# Antibody side chains against a Dyella solisilvae type 1 fimbrial protein

Target, type 1 fimbrial protein from Dyella solisilvae: MALDLPGVVRDSLVITSAAIVPRACTTPNVVVRLGKHMQSEFMGEGYTTAAVRFQIDLNNCPAGMTSIAYRIDAATTVLDATQSVVALDGSSSATGVGVQLLDGSGTTSFPLGRAVNFEGYDPHAGGSYSIPLKARYYQTGSSVGVGPANTSMTFTMIYE

Starting antibody Fv, numbered sequentially along each chain: VH: EVKLVESGPELKKPGETVKISCKASGFTYKFDHTNWVKQAPGKGLKWMGWIYTGNGKLTYADDFKGRFAFSLETSASTAYLQINNLKNEDTATYFCARPGDEDDAMEYWGQGTTLTVSS VL: DIVMTQAPATLSVTPGDRVSLSCRASQSIYDKVYWYQQKSHESPRLLLKYASKLESGIPSRFSGSGSGSDFTLTINSVEPEDVGMYYCQNFHDGLWTFGGGTKLEIK

Computed backbone of the complex, before any changes:
Amino acid sequence: MALDLPGVVRDSLVITSAAIVPRACTTPNVVVRLGKHMQSEFMGEGYTTAAVRFQIDLNNCPAGMTSIAYRIDAATTVLDATQSVVALDGSSSATGVGVQLLDGSGTTSFPLGRAVNFEGYDPHAGGSYSIPLKARYYQTGSSVGVGPANTSMTFTMIYE
Amino acid sequence: EVKLVESGPELKKPGETVKISCKASGFTYKFDHTNWVKQAPGKGLKWMGWIYTGNGKLTYADDFKGRFAFSLETSASTAYLQINNLKNEDTATYFCARPGDEDDAMEYWGQGTTLTVSS
Amino acid sequence: DIVMTQAPATLSVTPGDRVSLSCRASQSIYDKVYWYQQKSHESPRLLLKYASKLESGIPSRFSGSGSGSDFTLTINSVEPEDVGMYYCQNFHDGLWTFGGGTKLEIK
Repeated sequence: MALDLPGVVRDSLVITSAAIVPRACTTPNVVVRLGKHMQSEFMGEGYTTAAVRFQIDLNNCPAGMTSIAYRIDAATTVLDATQSVVALDGSSSATGVGVQLLDGSGTTSFPLGRAVNFEGYDPHAGGSYSIPLKARYYQTGSSVGVGPANTSMTFTMIYE
Repeated sequence: EVKLVESGPELKKPGETVKISCKASGFTYKFDHTNWVKQAPGKGLKWMGWIYTGNGKLTYADDFKGRFAFSLETSASTAYLQINNLKNEDTATYFCARPGDEDDAMEYWGQGTTLTVSS
Repeated sequence: DIVMTQAPATLSVTPGDRVSLSCRASQSIYDKVYWYQQKSHESPRLLLKYASKLESGIPSRFSGSGSGSDFTLTINSVEPEDVGMYYCQNFHDGLWTFGGGTKLEIK
């Protein structure tokens, strides 16, 4: 009799926009769905699931600013700052796994806690833009425990 | 329907330049890698590198550093492969390819552009 | 860099045979191998992801196994339409690497 497989790691990455600036781009919250992953998929510490693409929208940015930068901060413990791996949130019950944040190409970890310049801003026209990123589960323990596996991060715009 | 459509066959002489296009349509996401893959007649697939459509970041495989250039025309959803100073060994079919939902595999392939370089 | 080595280079079979194609990675890549089929004059087609995950629309006679550095593509009962080239591939640190390919032919 085949039963539900134990070890389903439930998905979610929520990026919450936190803007502290006057009259700026609108940055909707993003929910990133990392997918359902069976416990048996995780083959040991350092294993990663396939990266999932997402984007943060910068809507209706005004003209006339010198530059736009942004910073992403973990809302949970940073487990590996070099690899940009963060812990799951307190509502999660999965163990042995964290979430890794990557740049849009997926080849470089995206630095947490550090301002990054947005290269695509047009100061003459302003406009709406997207910041492409990727995220995936990263196995931090020798085995993975089943349950919901969610985390969140804070997105902050910096204007000049 | 998601697809990649490449430009038509090319017949060139050594020393000339060719520019092959790859037009993407039907993708629900705007930014991803466009990979180029060479297949010489009777030979296997050889990855040449990629260009990331989000910002033009690129990588060339070691064997393809030099005479090969990737570029983008983002407004037309088109990637380009340019080969300068053509040589006879450039005779091959050139594919563009893009990953699907995950980065790990090339789920979508162009139909291939056949390049013949001969005196 | 990761090197993907395929064997045999050519496999001649009779329809109905069960066949296995080998792919070896130069270092452990977990289950990060992907298999493609390329029929004559066609583009490659993705068959399997993550060593064993069958793509939608691919016949169930295709299967994959292995982990670490040794991987196998199995065709349970070869059909004449399966003639072509088979490639394994890995993606690591932004680099795609193909194996040299195995030619499957009837006779």

All structures and binding outcomes here are predicted, not measured.

## Mutant 1

What does VH F31L do to predicted affinity? Lowers it. In CDR-H1, F31 rests against target P132, whereas the leucine version cannot be placed reliably. Aromatic rings stack well on proline, which may be what leucine lacks.

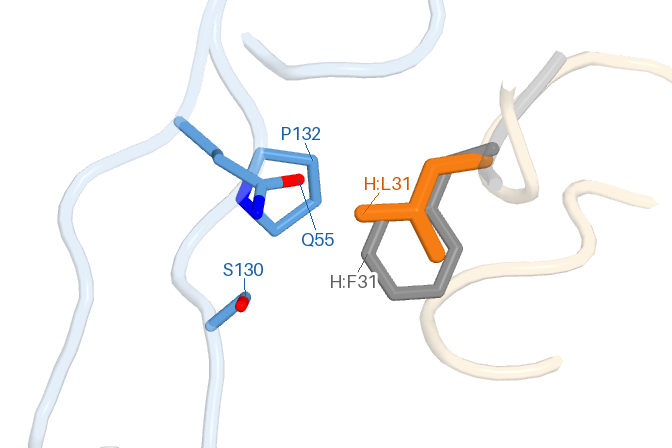
VH F31L near target Q55, S130 and P132, with the old side chain gray, the new one orange and the target blue. Each close-up shows one of several predicted models, with close polar atoms joined by dashes; the text follows the consensus of the predictions, so the two can differ.

## Mutant 2

If you tried VH F31D with VH K57T, what would you anticipate? A decline in predicted binding. The swaps remove the ring beside target P132 and a CDR-H2 lysine that forms a salt bridge with target D103 and hydrogen bonds with T107 and T108. Either loss could matter, and the new pose is too uncertain to interpret.

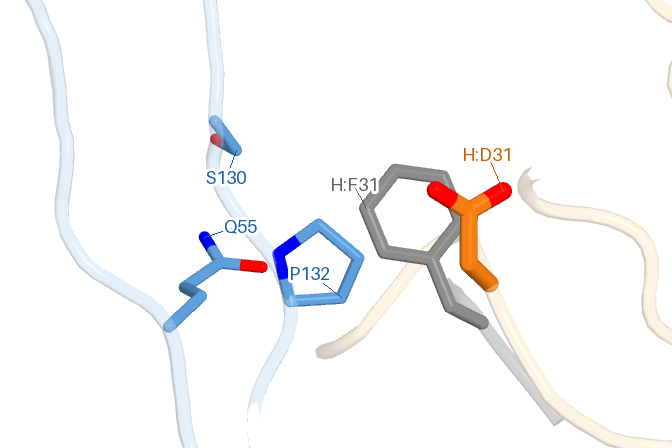
VH F31D near target Q55, S130 and P132.

## Mutant 3

Does VH D101S weaken or strengthen the modelled association? Neither. In CDR-H3, D101 only grazes target A51 and R53, while serine's backbone hydrogen-bonds to R53. Perhaps offsetting that, VH E102 leaves target A50 and VH D103 loses its salt bridge to target K134. The starting design remains the baseline.

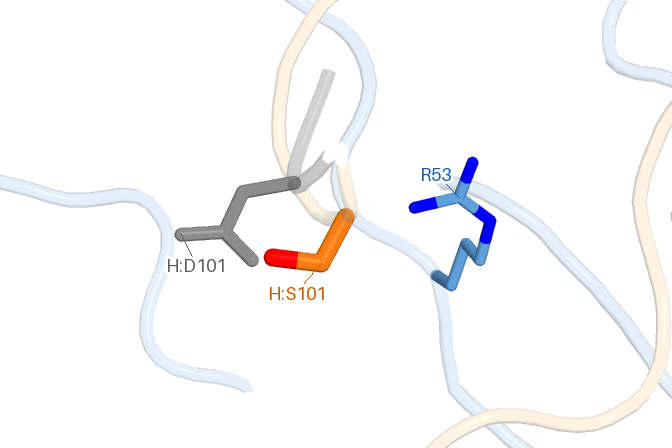
VH D101S near target R53.

## Mutant 4

What do VH F31W and VH Y52F do to computed affinity? Raise it greatly. Tryptophan keeps the contact with target P132, spreads onto Q55 and S130, and makes a backbone hydrogen bond to R53. In CDR-H2, F52 gives up tyrosine's hydrogen bond to the target G104 backbone but still covers G104, S105 and P132.

Broader nonpolar coverage plausibly helps, although this pair cannot apportion the credit. The gain comes despite VH E102 and VH D103 losing their holds on target A50 and K134. Both swaps enter the baseline.

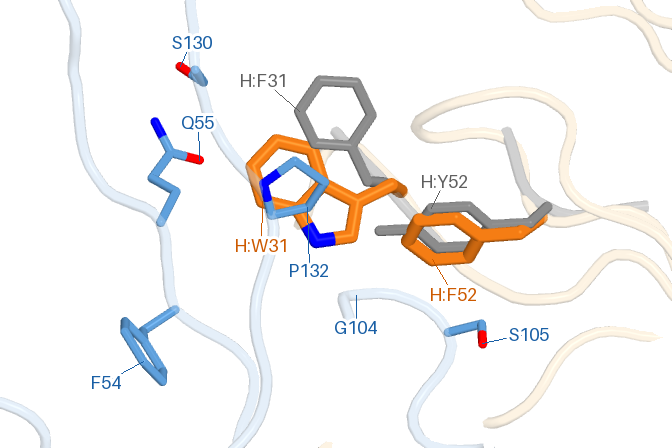
VH F31W and VH Y52F near target Q55, G104, S105, S130 and P132.

## Mutant 5

What would you expect from VH K57W with VL K32D? A steep decline in predicted binding, with the antibody in a different pose. Tryptophan finds no lasting contact to replace the lysine's bonds to target D103, T107 and T108. In CDR-L1, K32 lies against target Y47 and hydrogen-bonds to the T48 backbone, while aspartate pairs with R53 instead. Either lysine may help anchor the original pose.

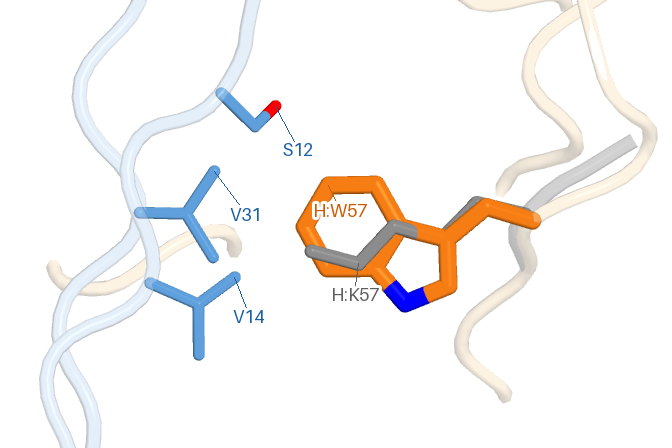
VH K57W near target S12, V14 and V31, with the old binder laid onto the new pose.

## Mutant 6

Does VH D32T with VL G94N weaken or strengthen the modelled association? Weakens it sharply. In CDR-H1, threonine reduces a salt bridge with target R53 to a hydrogen bond. In CDR-L3, where glycine only brushes target T107, asparagine presses against it and bonds to the G106 backbone.

CDR-H3 gains contacts, but VH K57 loses target D103 and T108. The new bonds apparently cannot repay the lost charge pairs.

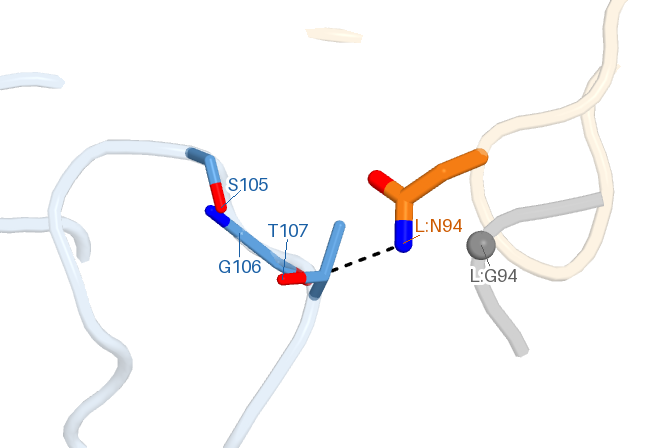
VL G94N near target S105, G106 and T107.

## Mutant 7

What do VH Y29F and VH D32F do to predicted affinity? Lower it greatly. Both original CDR-H1 residues lean on target R53, and D32 pairs with its charge. F29 makes no lasting contact and F32 scarcely reaches it, while VH W31 and VH G100 lose their backbone bonds to it. This arginine seems to need polar partners.

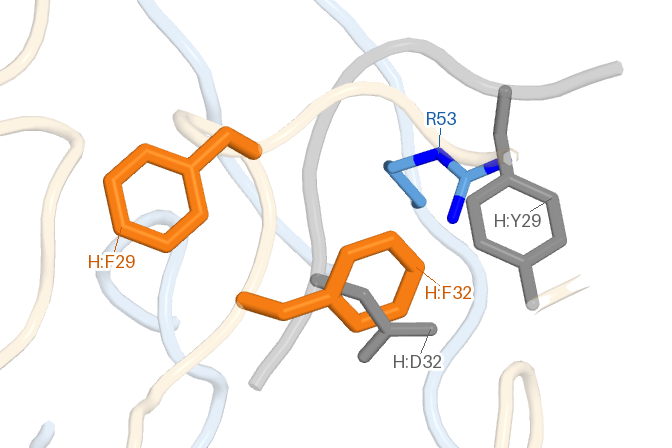
VH D32F and VH Y29F near target R53.

## Mutant 8

If you tried VH F52L with VH E102L, what would you anticipate? A large drop in computed binding. L52 loses target P132 and only skims G104 and S105. In CDR-H3, L102 settles against target A50, which glutamate merely grazes. The missing flat ring is the likelier cause, though neither swap is tested alone.

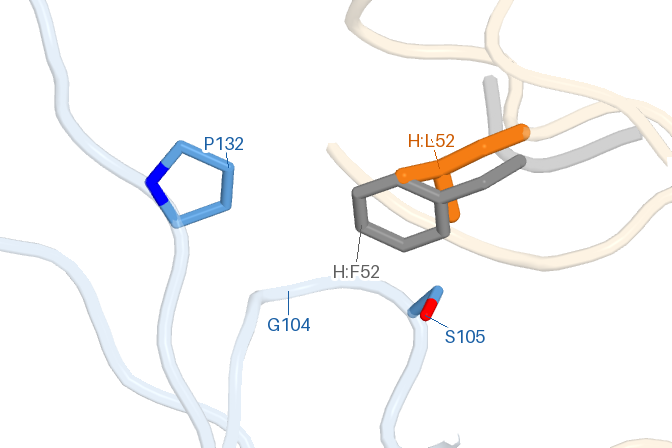
VH F52L near target G104, S105 and P132.

## Mutant 9

Does VH E102I with VL Y30F weaken or strengthen the predicted association? Strengthens it. Isoleucine turns a glancing contact with target A50 into a closer one. In CDR-L1, F30 drops tyrosine's hydrogen bond to the target E45 backbone, keeps M43 and Y47, and adds G44 and G46. VH W31 trades its packing against target Q55 and S130 for a hydrogen bond to Q55.

Both swaps put nonpolar groups against largely nonpolar surfaces, so either could be responsible. Both join the baseline.

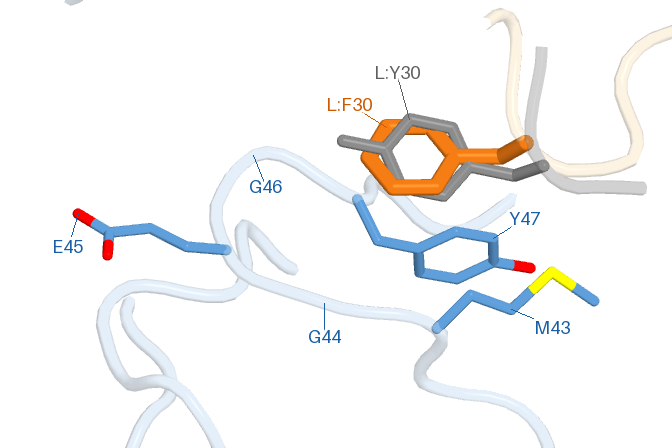
VL Y30F near target M43, G44, E45, G46 and Y47.

## Mutant 10

What does VH F52Y do to modelled affinity? Lowers it sharply. Tyrosine regains its bond to the target G104 backbone and still covers G104, S105 and P132, while VH D101 gains a salt bridge to target R53. These contacts do not explain the drop. Still, this lone reversal suggests that phenylalanine contributed in mutant 4.

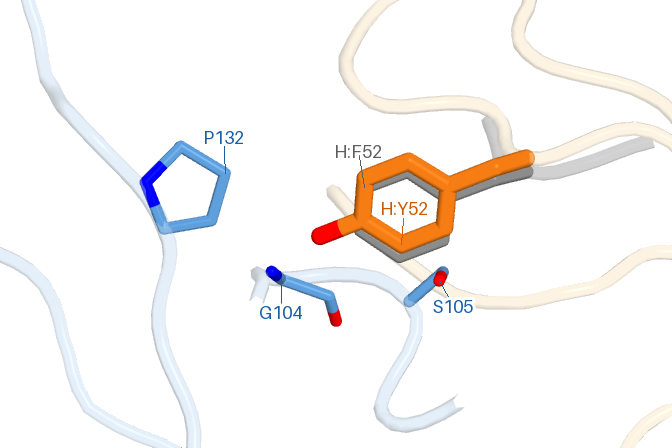
VH F52Y near target G104, S105 and P132.

## Mutant 11

What would you expect from VL F30R? A large decline in predicted binding. Phenylalanine lies across target M43, G44, G46 and Y47, but arginine retains only M43. A flexible, charged chain probably fits this glycine-rich loop less well than a flat ring.

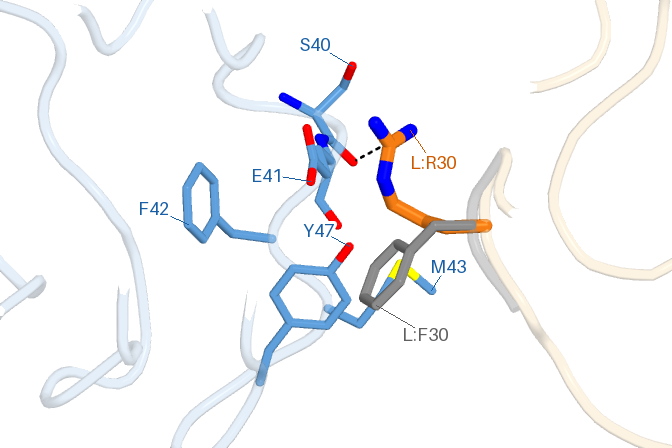
VL F30R near target S40, E41, F42, M43 and Y47, with the old binder laid onto the new pose.

## Mutant 12

Does VH D103N weaken or strengthen the computed association? Weakens it. In the current baseline, this CDR-H3 aspartate again forms a salt bridge with target K134. Asparagine, similar in size but neutral, loses that and only brushes R53, and VH W31 loses its bond to target Q55. The missing charge is the likely cause.

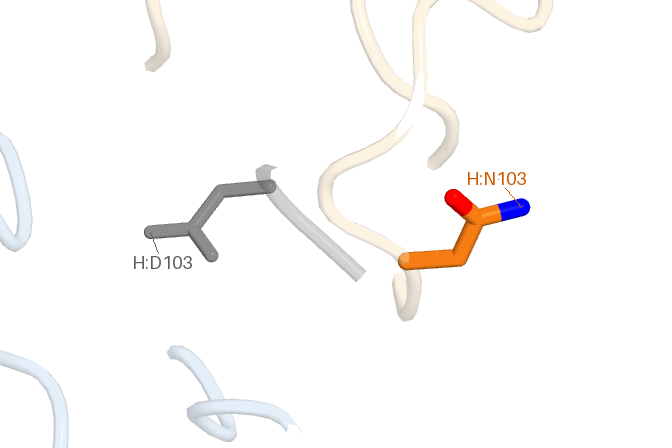
VH D103N, with the old binder laid onto the new pose and no target residue close enough to draw.

## Mutant 13

What does VH H33L do to predicted affinity? Raises it. In CDR-H1, histidine touches target S105 and hydrogen-bonds to its backbone, and leucine keeps only the packing. VH W31 exchanges its bond to target Q55 for packing against Q55 and S130. A nonpolar fit may be worth more here than the hydrogen bond. L33 joins the baseline.

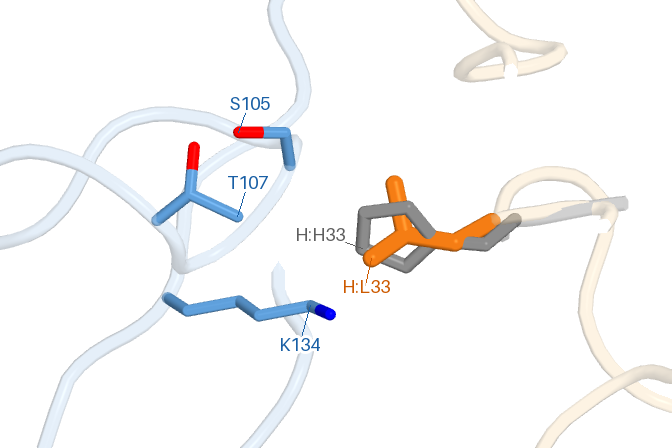
VH H33L near target S105, T107 and K134.

## Mutant 14

If you tried VH F52V with VL Y50H, what would you anticipate? A steep decline in modelled binding. Valine loses target G104 and P132 and scarcely reaches S105. In CDR-L2, histidine grazes target A50 just as tyrosine does. Elsewhere, VH D32 loses a salt bridge to target K134, and VH K57 its bond to T107. As in mutant 8, the lost ring is the main suspect.

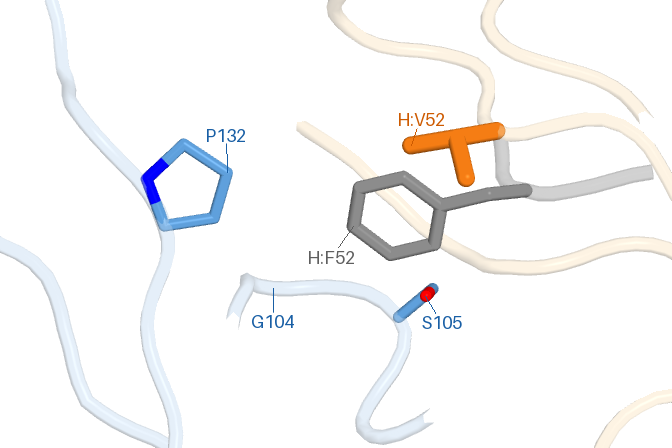
VH F52V near target G104, S105 and P132.

## What this target wants

The best design is mutant 13, carrying VH F31W, H33L, Y52F and E102I with VL Y30F. It has a confidently modelled interface and is predicted to bind far better than the start.

Its sequence: VH: EVKLVESGPELKKPGETVKISCKASGFTYKWDLTNWVKQAPGKGLKWMGWIFTGNGKLTYADDFKGRFAFSLETSASTAYLQINNLKNEDTATYFCARPGDIDDAMEYWGQGTTLTVSS VL: DIVMTQAPATLSVTPGDRVSLSCRASQSIFDKVYWYQQKSHESPRLLLKYASKLESGIPSRFSGSGSGSDFTLTINSVEPEDVGMYYCQNFHDGLWTFGGGTKLEIK

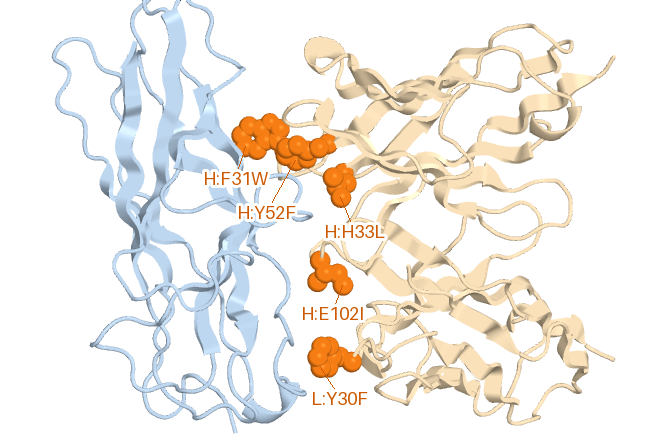
The final complex, with the target pale blue, the binder pale orange and side chains that differ from the start as orange spheres.

The predictions favor aromatic rings at three sites: VH W31 over target Q55, S130 and P132; VH F52 over G104, S105 and P132; and VL F30 over the loop from M43 to Y47. They also favor leucine at VH 33, beside target S105.

Around these, they favor keeping the charged residues, on evidence mostly from paired swaps. VH D32 pairs with target R53 and K134, VH K57 holds target D103, T107 and T108, and VL K32 meets target Y47 and T48. VH D103 also seems worth keeping, although its salt bridge comes and goes between models.

They argue against smaller side chains at VH 31, tyrosine or aliphatic residues at VH 52, and arginine at VL 30. An added hydrogen bond does not by itself improve predicted binding, and every improving mutant gives one up.